# A Minibinder Against a Streptomyces RelE/ParE Family Toxin

The target was a type II toxin-antitoxin system RelE/ParE family toxin from Streptomyces.

Target sequence: MNDQQAPDPEWAWEYGAEPDWVVGDLPKEGRAAAEEVARELVVLASLGQDPGEGADVTNPQGLRVIAIGSLMVWYQVIDYRKRVYVQRVTWLG

Starting binder sequence: MSRSRELLLKLAKLAKKGAKNFSTDIVDEYIDVVEEMIEEDDLDESDRKTVEKLIKELRKLVKKDDIDSEDRNQIALIMAEILDLLRRRIKR

Predicted complex (target, then binder):
Amino acid sequence: MNDQQAPDPEWAWEYGAEPDWVVGDLPKEGRAAAEEVARELVVLASLGQDPGEGADVTNPQGLRVIAIGSLMVWYQVIDYRKRVYVQRVTWLG
Amino acid sequence: MSRSRELLLKLAKLAKKGAKNFSTDIVDEYIDVVEEMIEEDDLDESDRKTVEKLIKELRKLVKKDDIDSEDRNQIALIMAEILDLLRRRIKR
């Protein structure tokens, strides 16, 4: 059998706080972009990958950031829970 | 572009830079920019007090003799929290 597998369906993402608090005052395109990033992070995490920036490789559960255009997403990847937690979103557009 | 938006973009760059390569100098510069932003009259008193409290927490953390990985994570979270509050509350 080959080693390649589909993404683990147990992986999901959640907001780390109430969604209205994290993204409620973003424009629709900002919220949609943040959630698309979250879905992409889930797929990557389920494959053992994490494109975000973080200074401390000794804390894999630490806060990371990914910035795309006018959007910054601050998140944590908690492997034993199979979750990506979106903690803050900054929309600069 | 307004001065407030210019400063907000600078905060975002500093927070990202600090997450990539932690430095107390970056945190100190971040605090300086935040302090400039809250001197404007647009931020209400409740939010101003919240930001000042978060700045105090940042200063306490960066003064430690040994800033470990948990401290750096807490610093990053506080910086992200300040950035998010200012983005939400600063009027044009």

Every structure and binding outcome described here was predicted by computation, and none was measured.

## The binder's first loop and fourth helix

The first trial evaluated N21L/L83N, and the result was a looser predicted binder than the starting design, which remained the current lead. A loop asparagine became hydrophobic, while a leucine in helix 4 became polar. Neither design could be placed reliably on the target, so no contacts explained the loss.

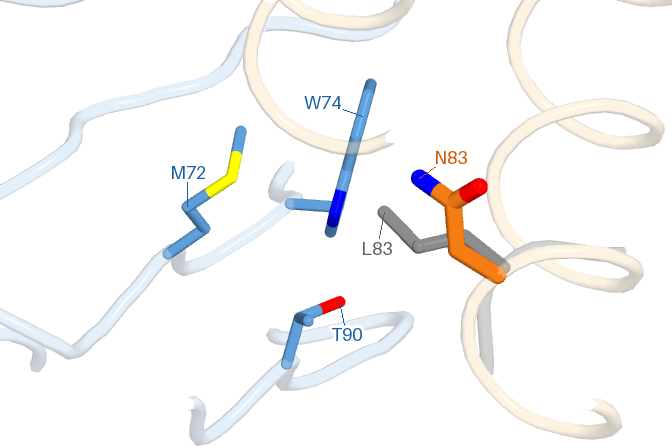
The L83N change, with the old side chain in gray, the new one in orange, and target Met72, Trp74 and Thr90 in blue. In every panel, a dashed line is a polar contact in that particular model; the text follows the consensus of the predictions, so the two can differ.

For predicted binding, K16N/R88W was detrimental and was dropped. It removed positive charges from helices 1 and 4 and added a bulky indole ring. With the binding mode still unresolved, neither change could be singled out.

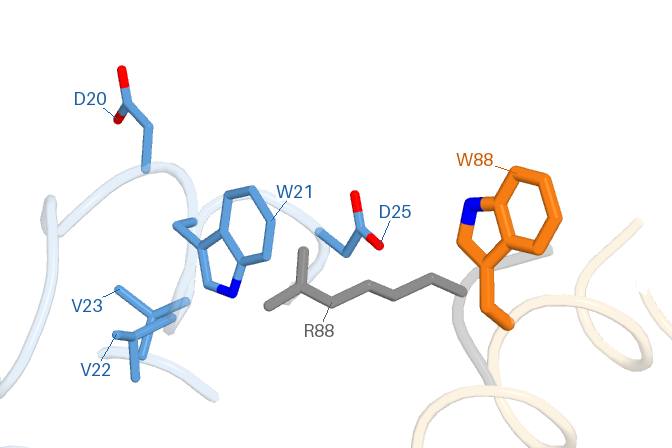
The R88W change with target Trp21, Val22 and Asp25.

The F22Y variant was expected to bind about as tightly as the current lead and was not kept. Adding a hydroxyl to this aromatic loop residue left the binder's position on the target uncertain.

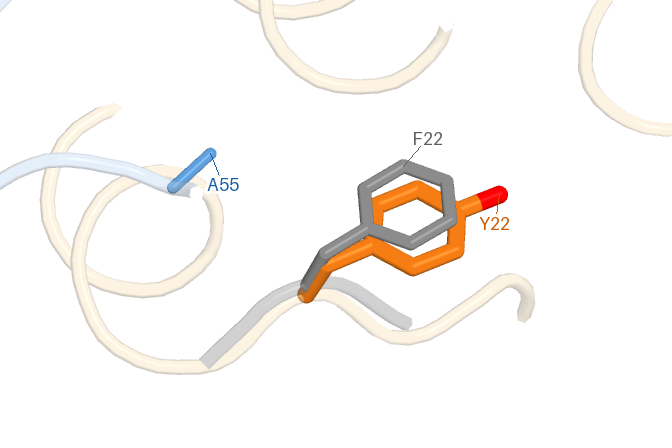
The F22Y change with target Ala55.

With D84N, predicted binding went up, and the variant became the current lead. The model now settled on a defined complex. In helix 4, binder Asn84 hydrogen-bonded to the backbone of target Val89 and to target Thr90, against which it also packed. An amide can donate hydrogen bonds as well as accept them, and is cheaper to bury than a carboxylate, which probably suited this target strand.

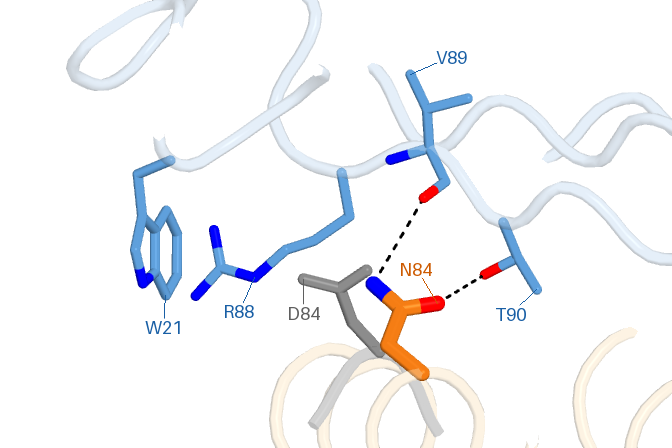
The D84N change with target Arg88, Val89 and Thr90.

## Helix 1 and the surface around target Val65 and Trp74

When A15H/K16R was applied, predicted binding fell sharply, and the pair was rejected. Binder Ala15 had rested on target Trp74, and binder Lys16 on target Glu53 and Val65, but the variant had no dependable placement. Histidine may have been too large for the space beside the indole, although its effect was not separated from that of the arginine.

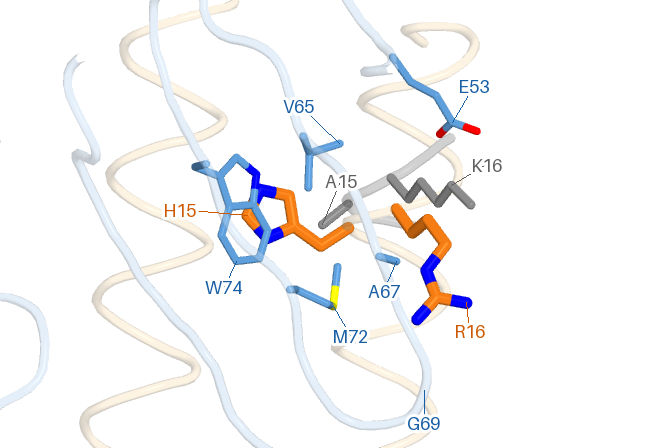
The A15H/K16R changes with target Glu53, Val65 and Trp74.

The next trial tested K20R and gave a binder predicted to be about as tight as the current lead, which was retained. Packing moved from target Glu53 to the neighboring Gly54. Either long, cationic side chain seemed acceptable beside this target loop.

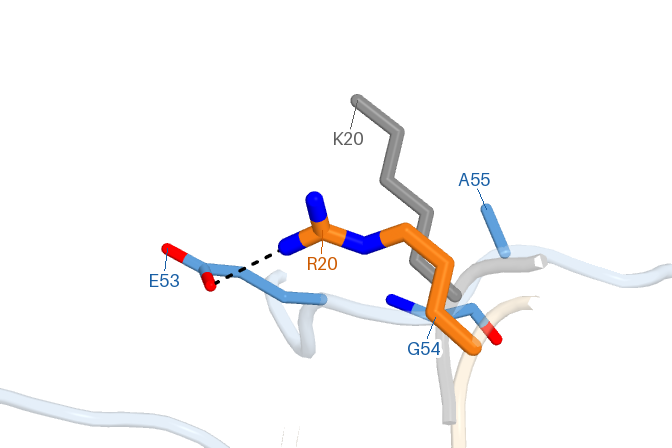
The K20R change with target Glu53, Gly54 and Ala55.

As far as modelled binding went, R5M/S69D was neutral and was not adopted. Binder Arg5 had hydrogen-bonded to the backbone of target Leu92, whereas methionine only grazed that residue, and binder Leu8 lost its packing there too. In helix 4, binder Asp69 lay against target Asn59 as serine had. The hold of helix 1 on target Leu92 thus appeared dispensable, unless the two changes offset each other.

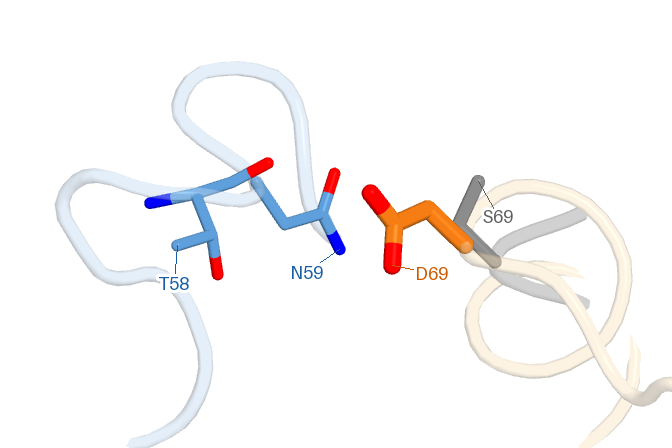
The S69D change with target Thr58 and Asn59.

The K16Q variant was expected to bind about as tightly as the current lead, so lysine stayed. Packing against target Glu53 and Val65 gave way to glancing contacts with those residues and with target Ala67 and Met72. Binder Ala12 also lost its packing on target Met72, and binder Asn73 its hydrogen bond to target Asn59. The lack of a penalty suggested that position 16 did not require a positive charge.

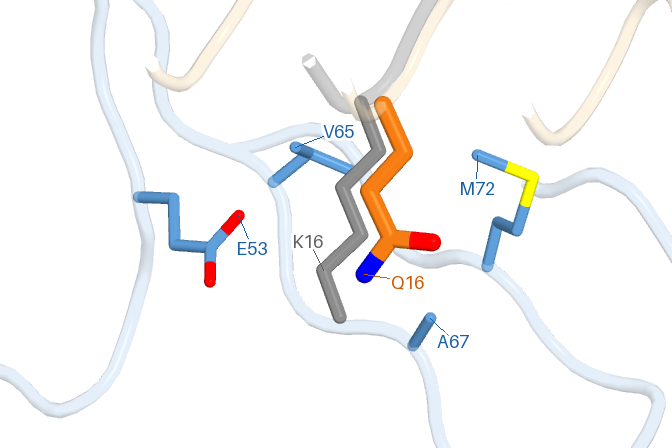
The K16Q change with target Glu53, Val65, Ala67 and Met72.

With A19V, predicted binding rose, and the change was carried forward. Alanine had only brushed target Glu53, Gly54, Val65 and Trp74, whereas valine packed against Val65 and Trp74. Its extra methyl groups probably filled a gap over these hydrophobic strand residues, burying more surface without introducing a polar group that needed a partner.

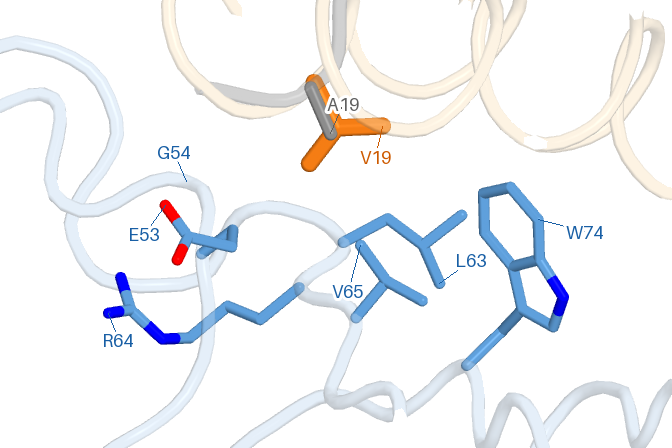
The A19V change with target Leu63, Val65 and Trp74.

## Helix 4 and the target's C-terminal strand

When R87Y was applied, computed binding went down, and the current lead stood. Binder Arg87 had packed against target Trp91. Tyrosine kept that contact, hydrogen-bonded to the same residue's backbone and reached target Leu92, while binder Arg88 gained a hydrogen bond to the backbone of target Val22. However, binder Leu8 and Lys16 lost their packing on target Leu92 and Ala67, respectively. The rigid ring may have shifted the binder's seating, but the contacts did not clearly explain the decline.

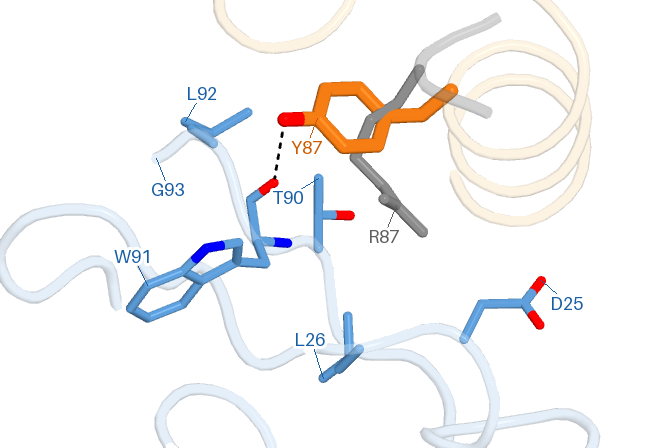
The R87Y change with target Trp91, Leu92 and Gly93.

E35K/R87K was evaluated next and yielded a far tighter predicted binder, which became the current lead. Binder Lys87 packed against target Trp91 and Leu92 and hydrogen-bonded to the backbones of target Trp91 and Gly93. A slender, flexible chain tipped with an ammonium group may have fitted the target's C-terminal end better than arginine or tyrosine. Binder position 35, in helix 2, made no persistent target contact before or after, but its charge reversal could have contributed indirectly, so the gain belonged to the pair.

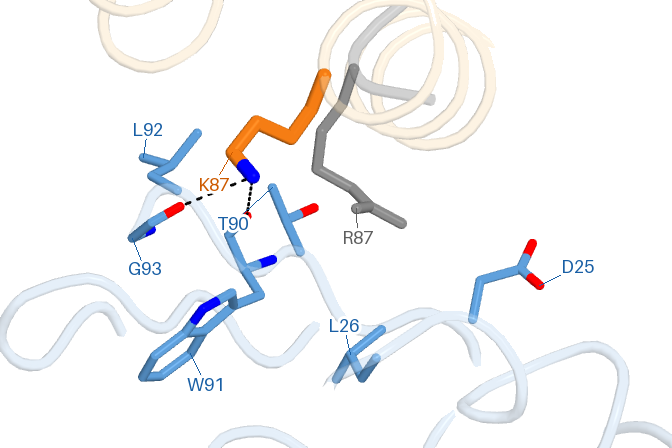
The R87K change with target Trp91, Leu92 and Gly93.

For predicted binding, L77A was severely detrimental and was discarded. Binder Leu77 had packed against target Leu63, Gln87 and Arg88, while alanine scarcely reached Leu63 and Arg88. Since alanine is well suited to helices, the likely cause was the loss of nonpolar bulk bridging these target residues.

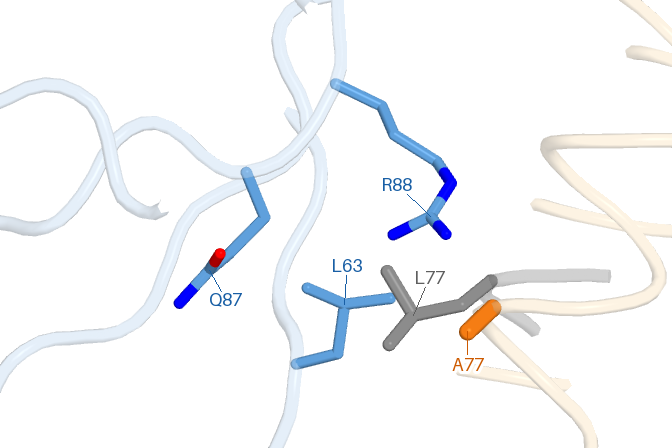
The L77A change with target Leu63, Gln87 and Arg88.

The L83I variant was expected to bind about as well as the current lead, and leucine was retained. Leucine had sat against target Thr90, whereas its β-branched isomer only skimmed target Thr90 and Leu92. Close packing at this spot seemed to matter little, at least between hydrophobic side chains of equal size.

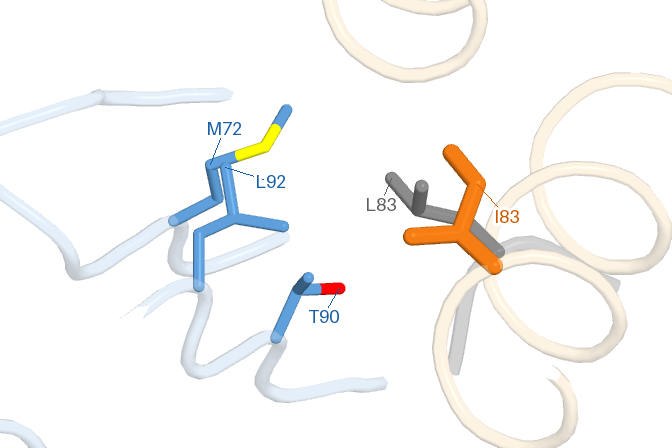
The L83I change with target Met72, Thr90 and Leu92.

## Helices 1 and 4 across the target's strands and loops

With A12V/S69A, modelled binding dropped steeply, and the pair was set aside. Both positions kept their partners: target Met72 and Leu92 for binder position 12, and target Asn59 for position 69. Elsewhere, binder Leu8 came away from target Leu92, and binder Val19 from target Trp74. The larger residue at 12 may have propped helix 1 off the surface, though loss of the serine hydroxyl could also have mattered.

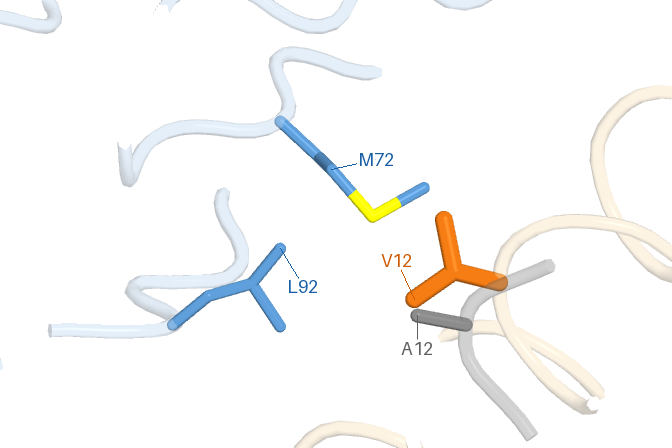
The A12V change with target Met72 and Leu92.

When A15I/L83V/R88L was applied, predicted binding fell far below that of the current lead, which was kept. No reliable complex emerged. Previously, binder Ala15 had met target Trp74, binder Leu83 had met target Thr90, and binder Arg88 had formed a salt bridge with target Asp25. Crowding at position 15 would fit the earlier histidine result, but shortening residue 83 or removing the salt bridge could also have been responsible.

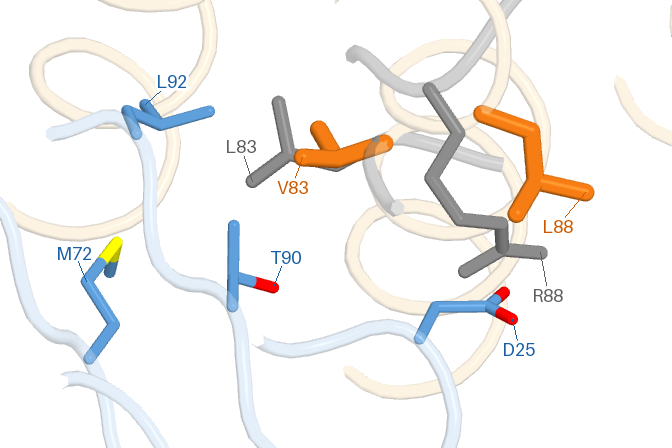
The L83V/R88L changes with target Asp25, Met72, Thr90 and Leu92.

The trial of S69D/N73L/E81D produced a tighter predicted binder, and all three helix 4 changes entered the current lead. Binder Asn73 had packed against target Gly62 and Leu63 and hydrogen-bonded to the latter's backbone. Leucine gave up that bond and laid a nonpolar side chain against target Leu63 and Gln76. Binder Glu81 had made only marginal contact with target Trp21 and Arg88, whereas the shorter aspartate packed against that arginine and formed a salt bridge with it. Binder Asp69 simply kept the contact with target Asn59. Positions 73 and 81 were the likelier contributors, although neither was tested alone.

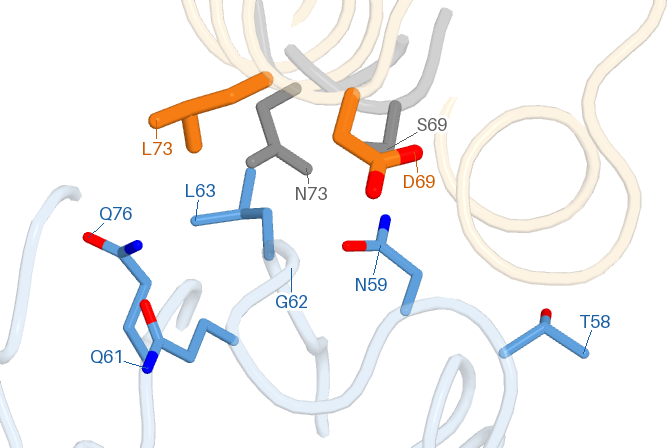
The S69D/N73L changes with target Asn59, Gly62, Leu63 and Gln76.

As far as predicted binding went, V19H was strongly detrimental, and valine stayed. Binder Val19 had nestled among target Leu63, Arg64, Val65 and Trp74. Histidine packed against target Gly54, Leu63 and Trp74, hydrogen-bonded to the backbone of Leu63, and made a main-chain hydrogen bond with target Ala55. Meanwhile, binder Leu8, Ala12 and Lys16 lost their packing on target Leu92, Met72 and Val65, respectively. The larger, polar ring apparently displaced helix 1 at a cost that the new hydrogen bonds did not repay.

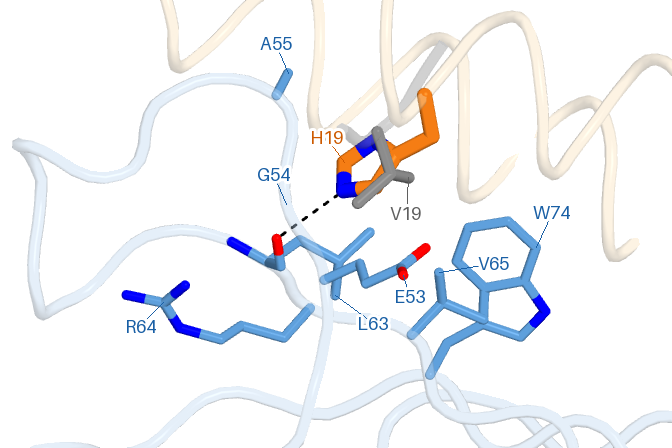
The V19H change with target Gly54, Ala55, Leu63, Val65 and Trp74.

The I26V variant was expected to bind about as tightly as the current lead and was not taken up. This helix 2 position had no lasting contact with the target in either form, consistent with the indifference to a slightly smaller side chain.

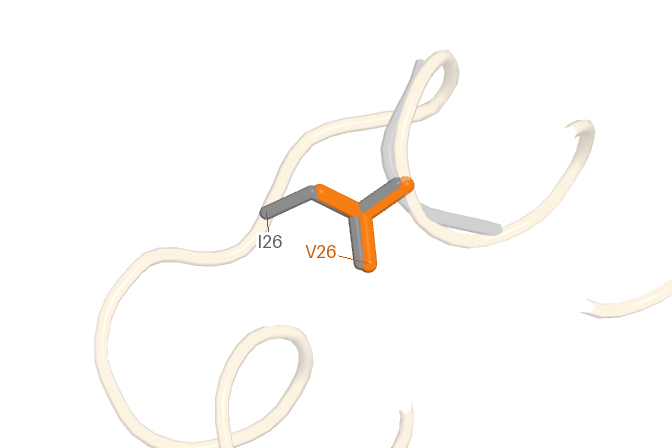
The I26V change, with no target residue near enough to be drawn.

With V19A/D81P/N84K, predicted binding fell sharply, and the variant was rejected. It could no longer be positioned with confidence. The changes trimmed the valine that had covered target Val65 and Trp74, removed the carboxylate paired with target Arg88, and replaced the amide bonded to target Val89 and Thr90. Proline may also have distorted helix 4. An earlier lead had formed a defined complex with alanine at 19, which pointed toward the other changes without apportioning the loss.

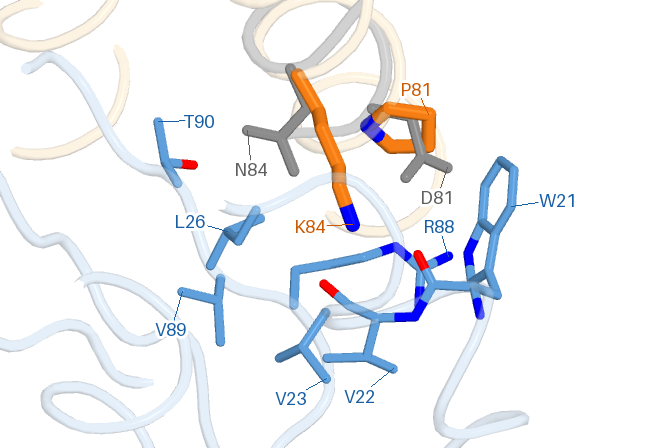
The D81P/N84K changes, with the variant laid onto the earlier design's pose beside target Trp21, Arg88, Val89 and Thr90.

## The interface as a whole

The best design came from the S69D/N73L/E81D trial and carried A19V/E35K/S69D/N73L/E81D/D84N/R87K. It had a confidently modelled interface and was predicted to bind far more tightly than the starting design.

Final binder sequence: MSRSRELLLKLAKLAKKGVKNFSTDIVDEYIDVVKEMIEEDDLDESDRKTVEKLIKELRKLVKKDDIDDEDRLQIALIMADILNLLKRRIKR

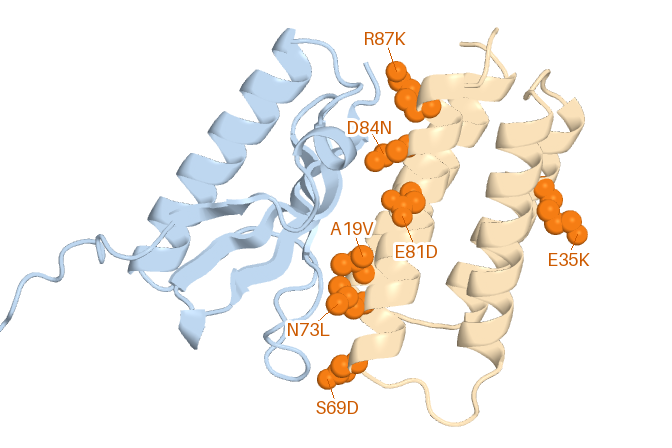
The final complex, with the target in pale blue, the binder in pale orange, and side chains that differ from the start as orange spheres.

The predictions favored a binder that laid helices 1 and 4 across the target's strands. On helix 1, they preferred a compact hydrophobic residue at position 19, where valine covered target Val65 and Trp74. Alanine appeared to suit positions 12 and 15, facing target Met72 and Trp74, although larger residues were tried only alongside other changes. Binder positions 5, 16 and 20 were more tolerant.

On helix 4, the clearest preferences were for leucine's bulk at 77, against target Leu63 and Arg88, and a neutral amide at 84, bonded to target Val89 and Thr90. Combined changes also supported binder Leu73 against target Leu63 and Gln76, binder Lys87 at the backbone of target Trp91 and Gly93, and salt bridges from binder Asp81 to target Arg88 and from binder Arg88 to target Asp25.

The predictions disfavored histidine at binder position 19, alanine at 77, aspartate at 84 and tyrosine at 87. Less directly, they argued against added bulk at 12 or 15, proline at 81, lysine at 84 and loss of the arginine at 88. New hydrogen bonds did not improve predicted binding in the variants that also lost packing along helix 1.